The starting design is a 71-residue minibinder that lays a long loop and two helices against its target, ribosome maturation factor RimM from Gammaproteobacteria.

Target: MSKDKQAAPGQPLVVGRITSVFGVKGWVKLYSHTDPMQGIFDYPNWWLKTASGWKSIELNQGRLQGRGLVAAVKGYNDRDLVKEICGMDVYIDASNLPDLDDGDYYWSQLEGLKVITKEGVLLGKVFQMMETGANDVLVVRACEGSFDREERLLPYVPDQYVLSVNLEQQEMVVDWDPEF

Starting design: EELSFHHYKIKRVSREFDPEEDIEILEKRIKELEEQLKDDDNERLKRRIEIAKKYLEVLKKYLEKLEKKEQ

Predicted starting complex, target first:
């Protein structure tokens, strides 16, 4: 038969934050960590980390509103109810992300990886990914043990410049000249 | 205090790296972002432009180095 509801997300991944009340009918304003920012709406099963533990909530509707996002959460139809969840981070269970083909990665998997040249030079760690319209760019910032303190911007081009990604070791090997 | 940098994308198909073409694309993208900034003075947008311009300089230097090797 049907299983009981989970008490907590299996693999919590923060994707946004409920910032404030929007209107009087229980809508809220959101800050999204996804790119594009509406991507947070592709995963309607949210978790909030409250003082008493994890709380499961479900997105009813979401949309752009001006330069930001607004959402309605099922069961939160009244301004006083939604005030209780304002200021909370929005998590999803990362297991709900689709599996990717071998060699493909979510940006969140690449963030934090050590970036080492094929000659063994540590450039730093991936601070963030950036979309340019052409190739995605790795923003690499120095970490303890880095070759120098320079921030570097490397094209994410598998096989040509990004030679390997090892999630177990948390390392990425690149073919890149440290002078850049 | 702390900002989350958890960005995620389902999948992006990368094309072959061509710094001359990428420079043209990036220059066009920077102009588009600068036009948006005129309508919406936004710190996040300013940061994106700053990073994009920095990357443009990297691409130009990289292209110059490749041309020098071909001598």
């Amino acid at each position: 038969m049907s299983k009981d509801k989970q008490a907590a997300p299996g693999q919590p991944l923060v994707v946004g934050r409920i910032t404030s009340v929007f209107g009087v009918k229980g809508w809220v304003k959101l800050y999204s960590h996804t790119d594009p920012m509406q991507g947070i709406f592709d995963y309607p099963n949210w978790w909030l980390k409250t003082a008493s533990g994890w709380k499961s909530i479900e997105l009813n509707q979401g949309r752009l509103q001006g330069r930001g996002l607004v959402a309605a959460v099922k069961g939160y139809n009244d301004r006083d109810l939604v005030k209780e969840i304002c200021g909370m981070d929005v998590y999803i269970d990362a297991s709900n992300l689709p599996d990717l083909d071998d060699g493909d990665y979510y940006w969140s998997q690449l963030e934090g990886l050590k970036v080492i040249t094929k000659e063994g030079v540590l450039l730093g760690k991936v601070f963030q990914m950036m979309e340019t319209g052409a190739n995605d760019v790795l923003v690499v910032r120095a970490c303890e043990g880095s070759f120098d303190r320079e921030e570097r911007l490397l094209p994410y081009v598998p096989d040509q410049y990004v030679l390997s990604v090892n999630l177990e070791q948390q390392e990425m090997v690149v073919d890149w000249d440290p002078e850049f | 205090e702390e900002l989350s940098f958890h960005h995620y994308k389902i999948k992006r198909v990368s094309r072959e790296f061509d710094p001359e073409e990428d420079i043209e694309i990036l220059e066009k993208r920077i102009k588009e972002l600068e036009e948006q900034l005129k309508d919406d003075d936004n710190e996040r947008l300013k940061r994106r432009i700053e990073i994009a311009k920095k990357y443009l300089e990297v691409l130009k230097k990289y292209l110059e180095k490749l041309e020098k090797k071909e001598q």

The binder's loop reaches RimM Val14 and Trp107, its first helix rests on RimM Thr132 to Asn135, and its second covers a largely hydrophobic surface including RimM Met130, Leu153 and Phe180. All structures and binding changes here are computed predictions, unconfirmed by measurement.

Each design is compared with the baseline, the best design so far. Mutated residues are always the binder's, and the partners they touch are RimM's.

Q: What happens on changing lysine 9 to leucine, aspartate 40 to leucine, arginine 47 to lysine and lysine 54 to serine? Lys9 and Lys54 form salt bridges with Glu131 and Glu151, Asp40 grazes Arg67, and Arg47 lies near Arg141.

A: Predicted binding is reduced, and the binder cannot be placed reliably. Removing both salt bridges may be responsible.

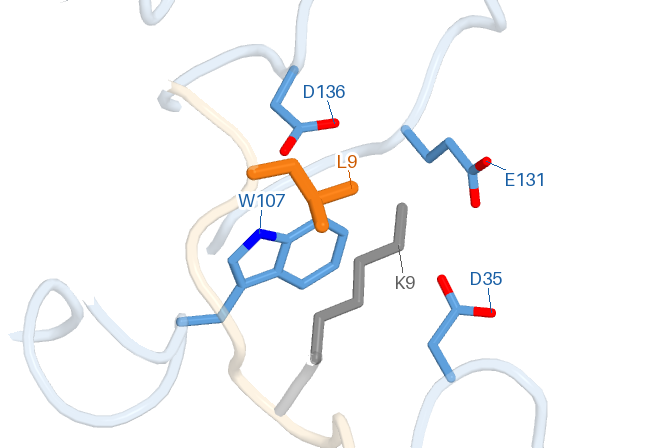
Lysine 9 to leucine, overlaid on the earlier pose near RimM Trp107 and Glu131, with the old side chain gray, the new orange and the target blue. These views use one predicted model apiece and draw its polar contacts as dashes; a bond that most other predictions lack is treated as absent in the text.

Q: What about leucine 26 to tyrosine and aspartate 40 to alanine? Leu26 rests on Thr132, while Asp40 skims Arg67.

A: The pair reduces predicted binding and leaves the pose uncertain. Tyrosine may be too bulky beside Thr132.

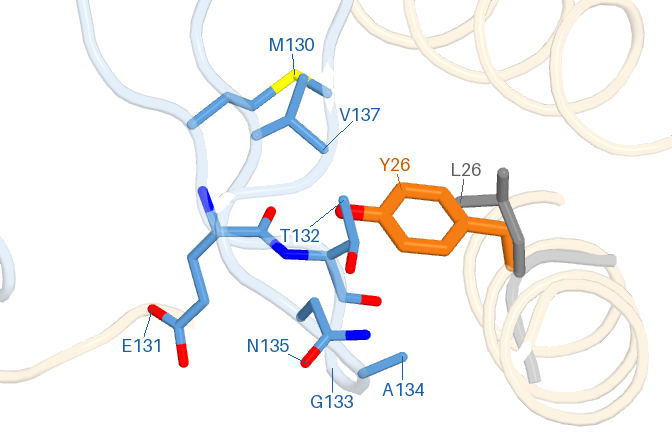
Leucine 26 to tyrosine, overlaid on the earlier pose near RimM Thr132.

Q: How do tyrosine 55 to proline and lysine 65 to valine fare? Tyr55 meets Thr132, Val137 and Leu153; Lys65 meets Asp177 and Phe180.

A: Predicted binding is reduced, with no dependable pose. Proline probably disturbs the second helix, besides removing a well-seated ring.

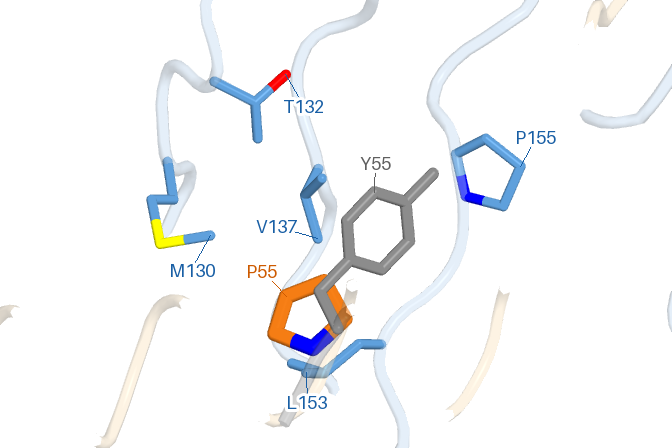
Tyrosine 55 to proline, overlaid on the earlier pose near RimM Val137 and Leu153.

Q: What follows from phenylalanine 5 to valine and phenylalanine 17 to glutamate? Phe5 brushes Glu111, and Phe17 lies against Pro155, Val157 and Tyr161.

A: Modelled binding is reduced, and no clear placement emerges. A charge likely suits that hydrophobic patch poorly.

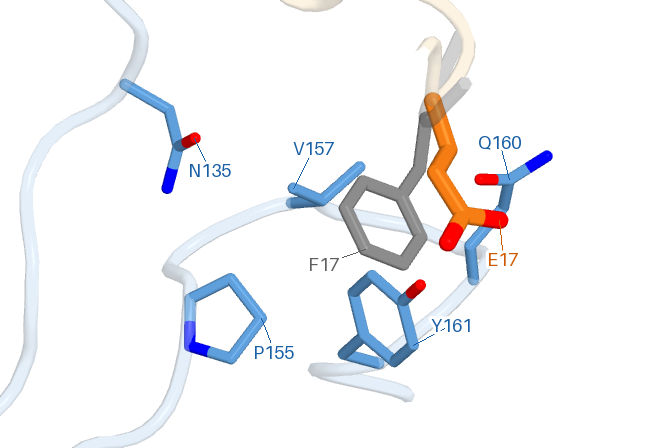
Phenylalanine 17 to glutamate beside RimM Pro155, Val157 and Tyr161.

Q: And arginine 12 to asparagine with isoleucine 25 to tryptophan? Arg12 has no regular partner, while Ile25 sits on Gly133 and Ala134.

A: Here predicted binding is reduced and the pose is unresolved. Tryptophan may not fit so close to RimM's backbone.

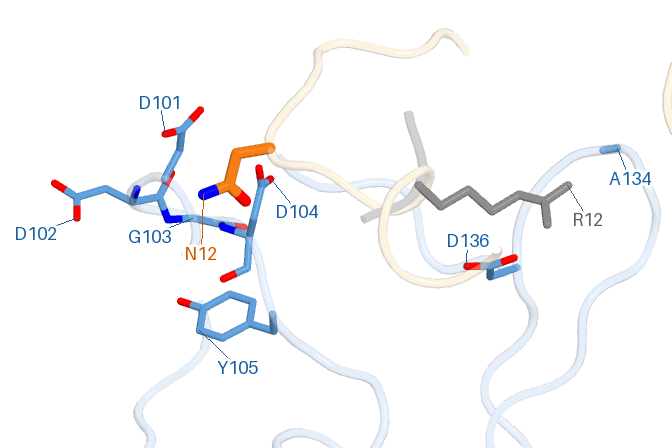
Arginine 12 to asparagine, overlaid on the earlier pose near RimM Asp104 and Asp136.

Q: What comes of histidine 7 to lysine and isoleucine 10 to valine? His7 contacts Trp107, and Ile10 grazes Tyr43, Leu100 and Tyr106.

A: Predicted binding is essentially unchanged, so the starting design remains the baseline. Lys7 finds Tyr106 and Val10 finds Tyr105, apparently an even trade.

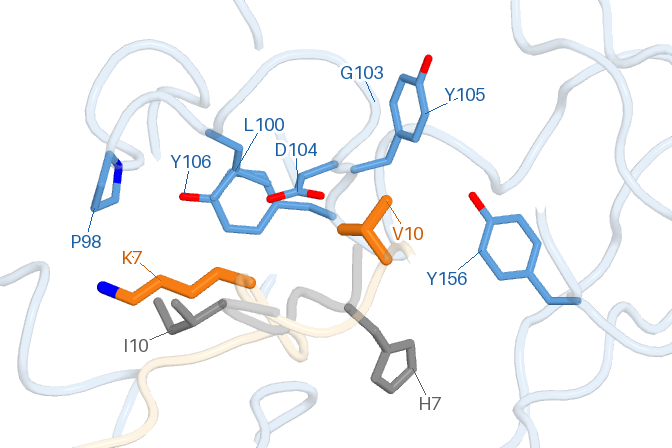
Isoleucine 10 to valine and histidine 7 to lysine near RimM Tyr105 and Tyr106, with the old binder superimposed.

Q: What about valine 13 to serine and tyrosine 62 to methionine? Val13 lacks a lasting contact; Tyr62 hydrogen-bonds to Tyr161 and leans on Trp176 and Phe180.

A: Predicted binding is greatly improved, and both mutations enter the baseline. Met62 keeps those aromatic neighbours and adds Pro155, perhaps because a flexible chain fits better than a rigid ring. Binder Lys9 gains Tyr106 and Ile10 gains Asp136, while Lys65 loses its partners. Ser13 holds no steady contact, but its contribution cannot be excluded.

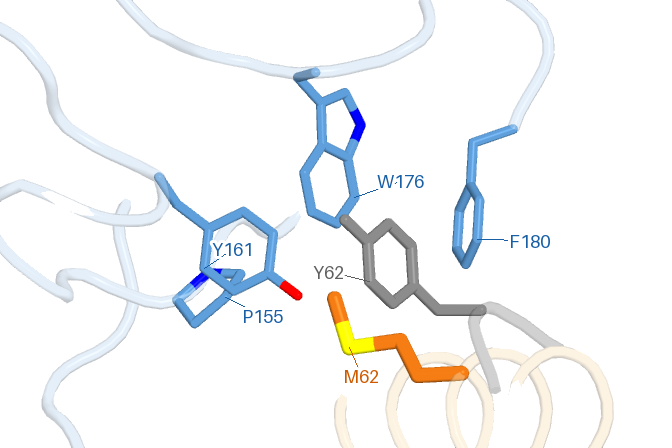
Tyrosine 62 to methionine among RimM Pro155, Tyr161, Trp176 and Phe180.

Q: How do lysine 9 to arginine and valine 58 to glutamine compare? Lys9 contacts Leu100 and Tyr106, and Val58 contacts Trp176.

A: They leave predicted binding about unchanged. Gln58 hydrogen-bonds to the Leu153 backbone, possibly offsetting looser contact at Arg9.

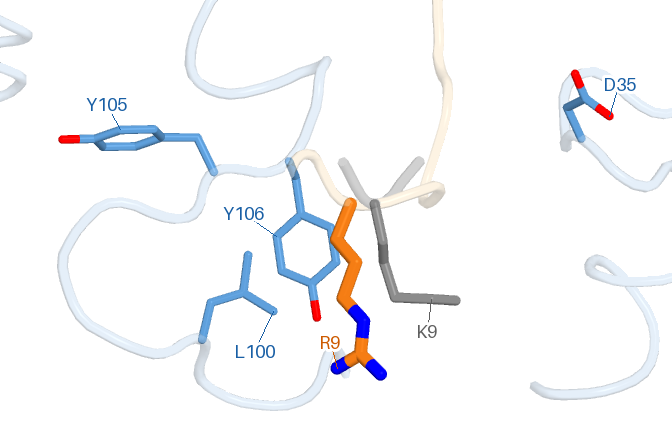
Lysine 9 to arginine near RimM Leu100 and Tyr106.

Q: What if lysine 9 to arginine comes with tyrosine 8 to glutamate? Tyr8 rests against Asp35 and Trp107.

A: Computed binding hardly moves. Glu8 meets Tyr106 and Arg9 makes only glancing contacts, suggesting an adaptable loop.

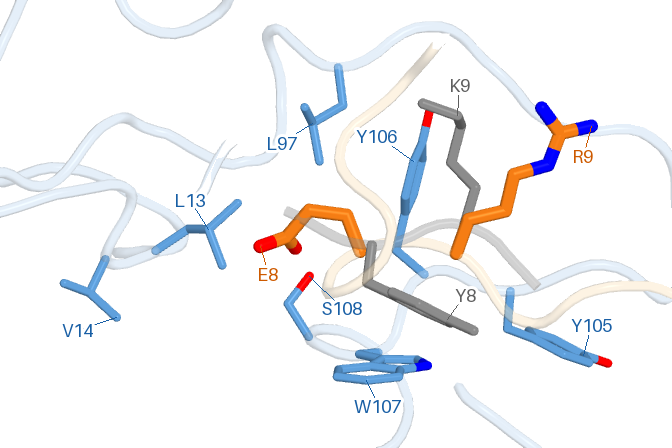
Tyrosine 8 to glutamate and lysine 9 to arginine near RimM Tyr106 and Trp107.

Q: And glutamate 1 to tyrosine with histidine 7 to threonine? Glu1 has no fixed partner; His7 now touches Leu97 and Tyr106.

A: Predicted binding stays about level. Tyr1 remains free and Thr7 only skims RimM, so neither side chain seems critical.

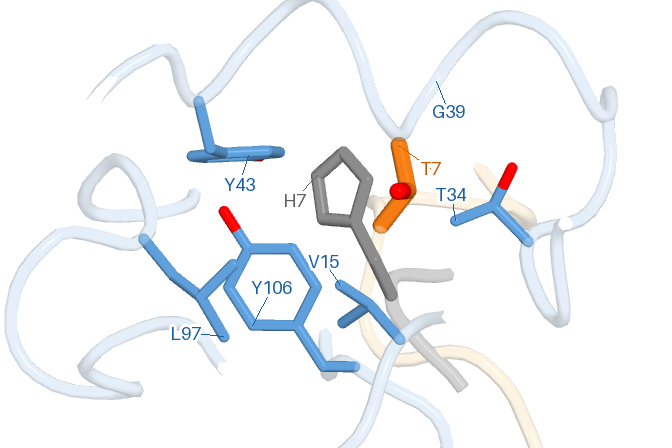
Histidine 7 to threonine near RimM Leu97 and Tyr106.

Q: What do glutamate 2 to leucine and phenylalanine 5 to tryptophan do? Glu2 is unengaged, and Phe5 lies on His33.

A: Little changes in predicted binding. Leu2 finds no partner and Trp5 merely brushes His33, so the added hydrophobic surface appears unused.

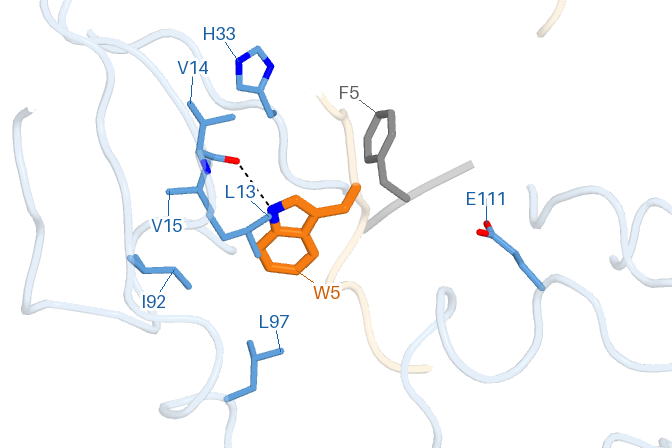
Phenylalanine 5 to tryptophan beside RimM His33.

Q: What about glutamate 1 to tyrosine, arginine 15 to lysine, phenylalanine 17 to leucine and isoleucine 25 to valine? Glu1 is free, Arg15 grazes Ala134 and Asn135, Phe17 covers the Val157 patch, and Ile25 covers Gly133 and Ala134.

A: Predicted binding is roughly unchanged. Leu17 retains Pro155, Val157 and Tyr161, and Val25 retains Gly133. Smaller hydrophobic residues seem adequate at both sites.

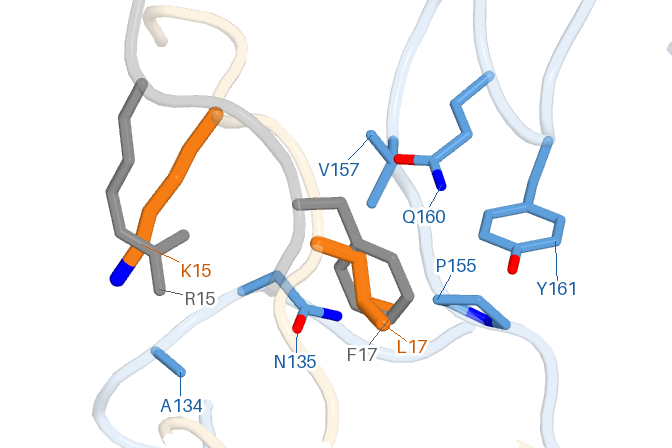
Phenylalanine 17 to leucine and arginine 15 to lysine near RimM Val157 and Tyr161.

Q: How do arginine 12 to lysine, arginine 15 to methionine, aspartate 22 to valine and isoleucine 51 to leucine fare? Arg12 now pairs with Asp159, Arg15 skims Asn135, Asp22 touches Ala134, and Ile51 meets Met130 and Leu153.

A: Expected binding is much the same. Lys12 bonds through its backbone to Asp104, Met15 is free, Val22 keeps Ala134, and Leu51 meets Met130 and Val139. New contacts plausibly balance lost ones.

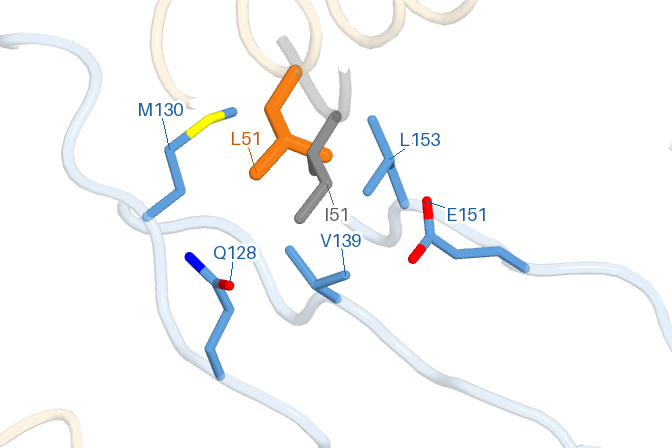
Isoleucine 51 to leucine near RimM Met130, Val139 and Leu153.

Q: What follows from histidine 6 to alanine and lysine 11 to glutamine? His6 contacts His33 and Trp107, while Lys11 brushes Asp104.

A: Predicted binding is effectively unchanged. Gln11 still brushes Asp104, and Ala6 settles on Leu13, which may compensate for the missing ring.

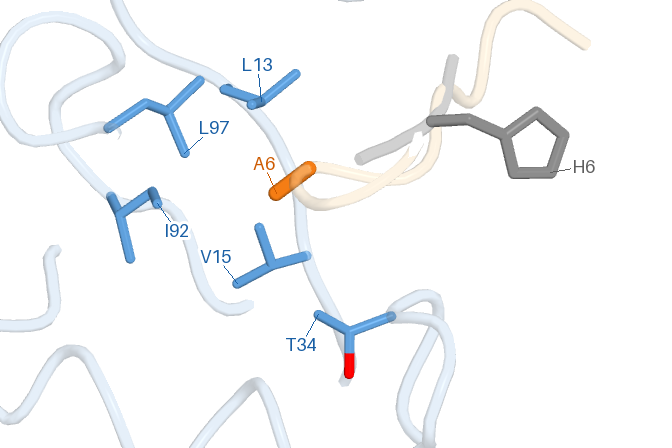
Histidine 6 to alanine near RimM Leu13, with the old binder superimposed.

Q: And arginine 29 to glutamine with arginine 44 to tyrosine? Arg29 just reaches Thr132, and Arg44 has no consistent partner.

A: No clear change in binding is predicted. Gln29 rests on Thr132 and Tyr44 on Tyr31 and His33; the contacts do not explain the lack of gain.

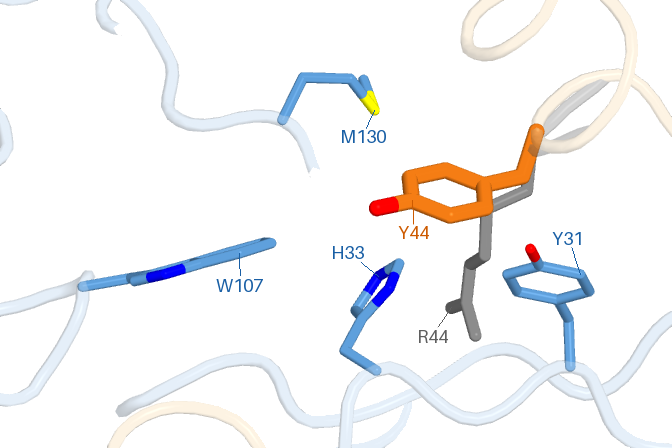
Arginine 44 to tyrosine near RimM Tyr31 and His33, with the old binder superimposed.

Q: What comes of glutamate 2 to glutamine, phenylalanine 5 to methionine, aspartate 22 to arginine and lysine 54 to threonine? Glu2 is free, Phe5 touches His33, Asp22 touches Ala134, and Lys54 grazes Glu151 and Leu153.

A: Predicted binding is sharply reduced, and the binder shifts. Met5 only skims Asp35, Arg22 bonds to the Ala134 backbone, and Thr54 meets Leu153. Binder Ile10 loses Trp107 and Asp136, and Ile25 loses Gly133. The shift may explain the loss, though no single mutation can be blamed.

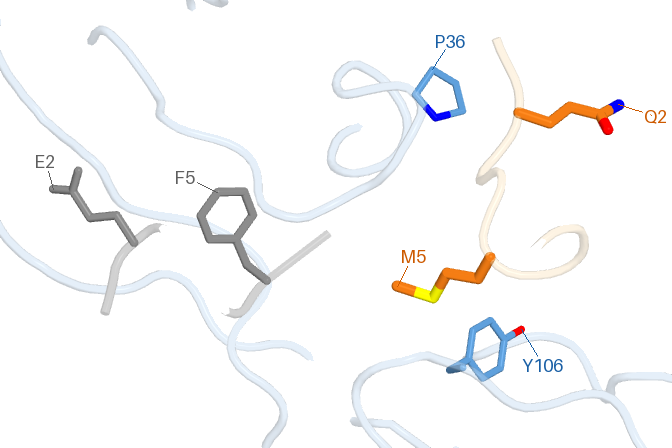
Phenylalanine 5 to methionine and glutamate 2 to glutamine with RimM Pro36 and Tyr106, the old binder superimposed.

Q: What about lysine 11 to glutamine and tyrosine 55 to phenylalanine? Lys11 brushes Asp104; Tyr55 contacts Thr132, Val137, Leu153 and Pro155.

A: Modelled binding is nearly unchanged. Phe55 keeps all but Thr132, suggesting that the ring matters more than the hydroxyl.

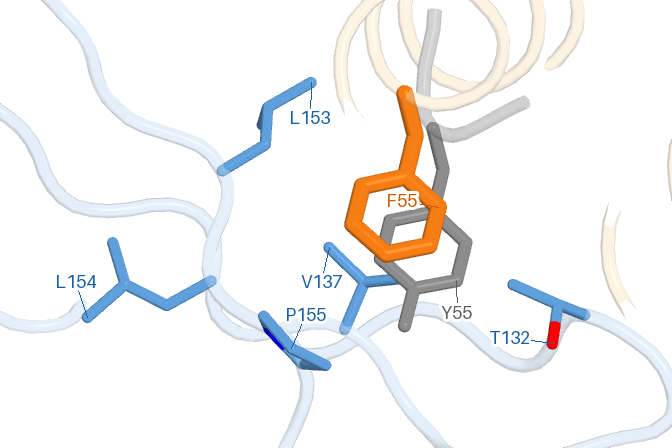
Tyrosine 55 to phenylalanine near RimM Val137, Leu153 and Pro155.

Q: How do histidine 6 to proline, tyrosine 8 to tryptophan, arginine 29 to histidine and arginine 47 to proline fare? His6 meets His33 and Trp107, Tyr8 meets Asp35 and Trp107, and Arg29 grazes Thr132. Arg47 pairs with Glu151 but lies near positively charged Arg141.

A: Predicted binding is improved, and all four join the baseline. Pro6 nestles against Leu13, Val14, Val15 and His33. Trp8 covers Thr34 and Asp35 and bonds backbone to backbone with Trp107. His29 hydrogen-bonds to the Glu131 backbone, while Pro47 has no lasting partner. A better-seated loop and less charge repulsion may both contribute.

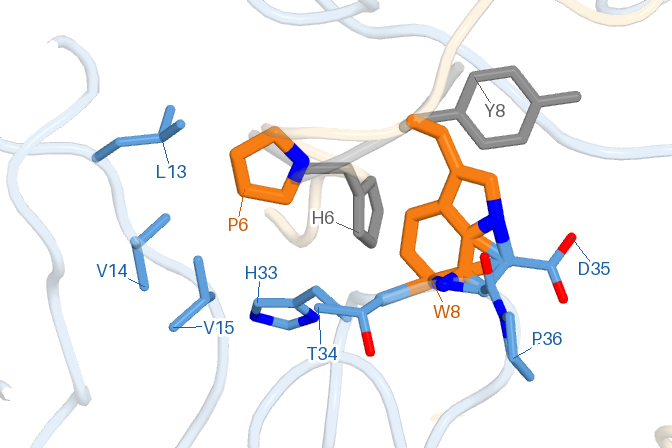
Tyrosine 8 to tryptophan and histidine 6 to proline near RimM Val14, His33 and Asp35.

This design is the best overall, with predicted binding greatly improved over the start. It carries Pro6, Trp8, Ser13, His29, Pro47 and Met62.

Final design: EELSFPHWKIKRSSREFDPEEDIEILEKHIKELEEQLKDDDNERLKPRIEIAKKYLEVLKKMLEKLEKKEQ

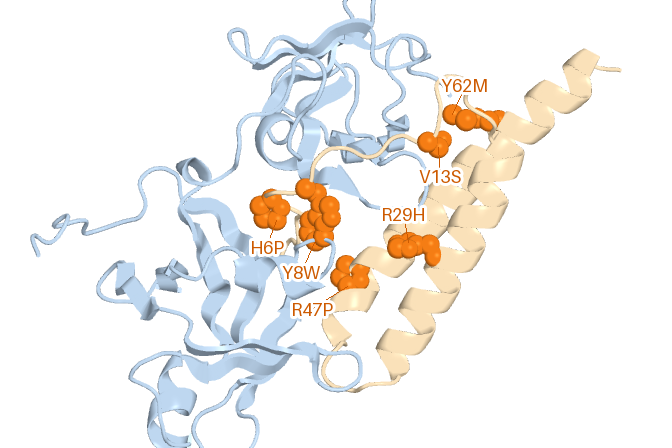
The final complex, with RimM pale blue, the binder pale orange and side chains that differ from the start as orange spheres.

Against RimM, the predictions favor hydrophobic anchors on the binder: phenylalanine or leucine at 17, isoleucine or valine at 25, isoleucine or leucine at 51, an aromatic ring at 55, and methionine at 62. They also favor a loop held by Pro6, Trp8 and backbone hydrogen bonds to RimM Tyr105, Trp107 and Asp136, with binder His29 bonding to RimM Glu131 and no positive charge at binder position 47.

The predictions disfavor designs with a charge at 17, bulky aromatics at 25 or 26, proline at 55, arginine at 22, or a small polar residue replacing Lys54. Because every mutation arrives with others, each preference remains an inference.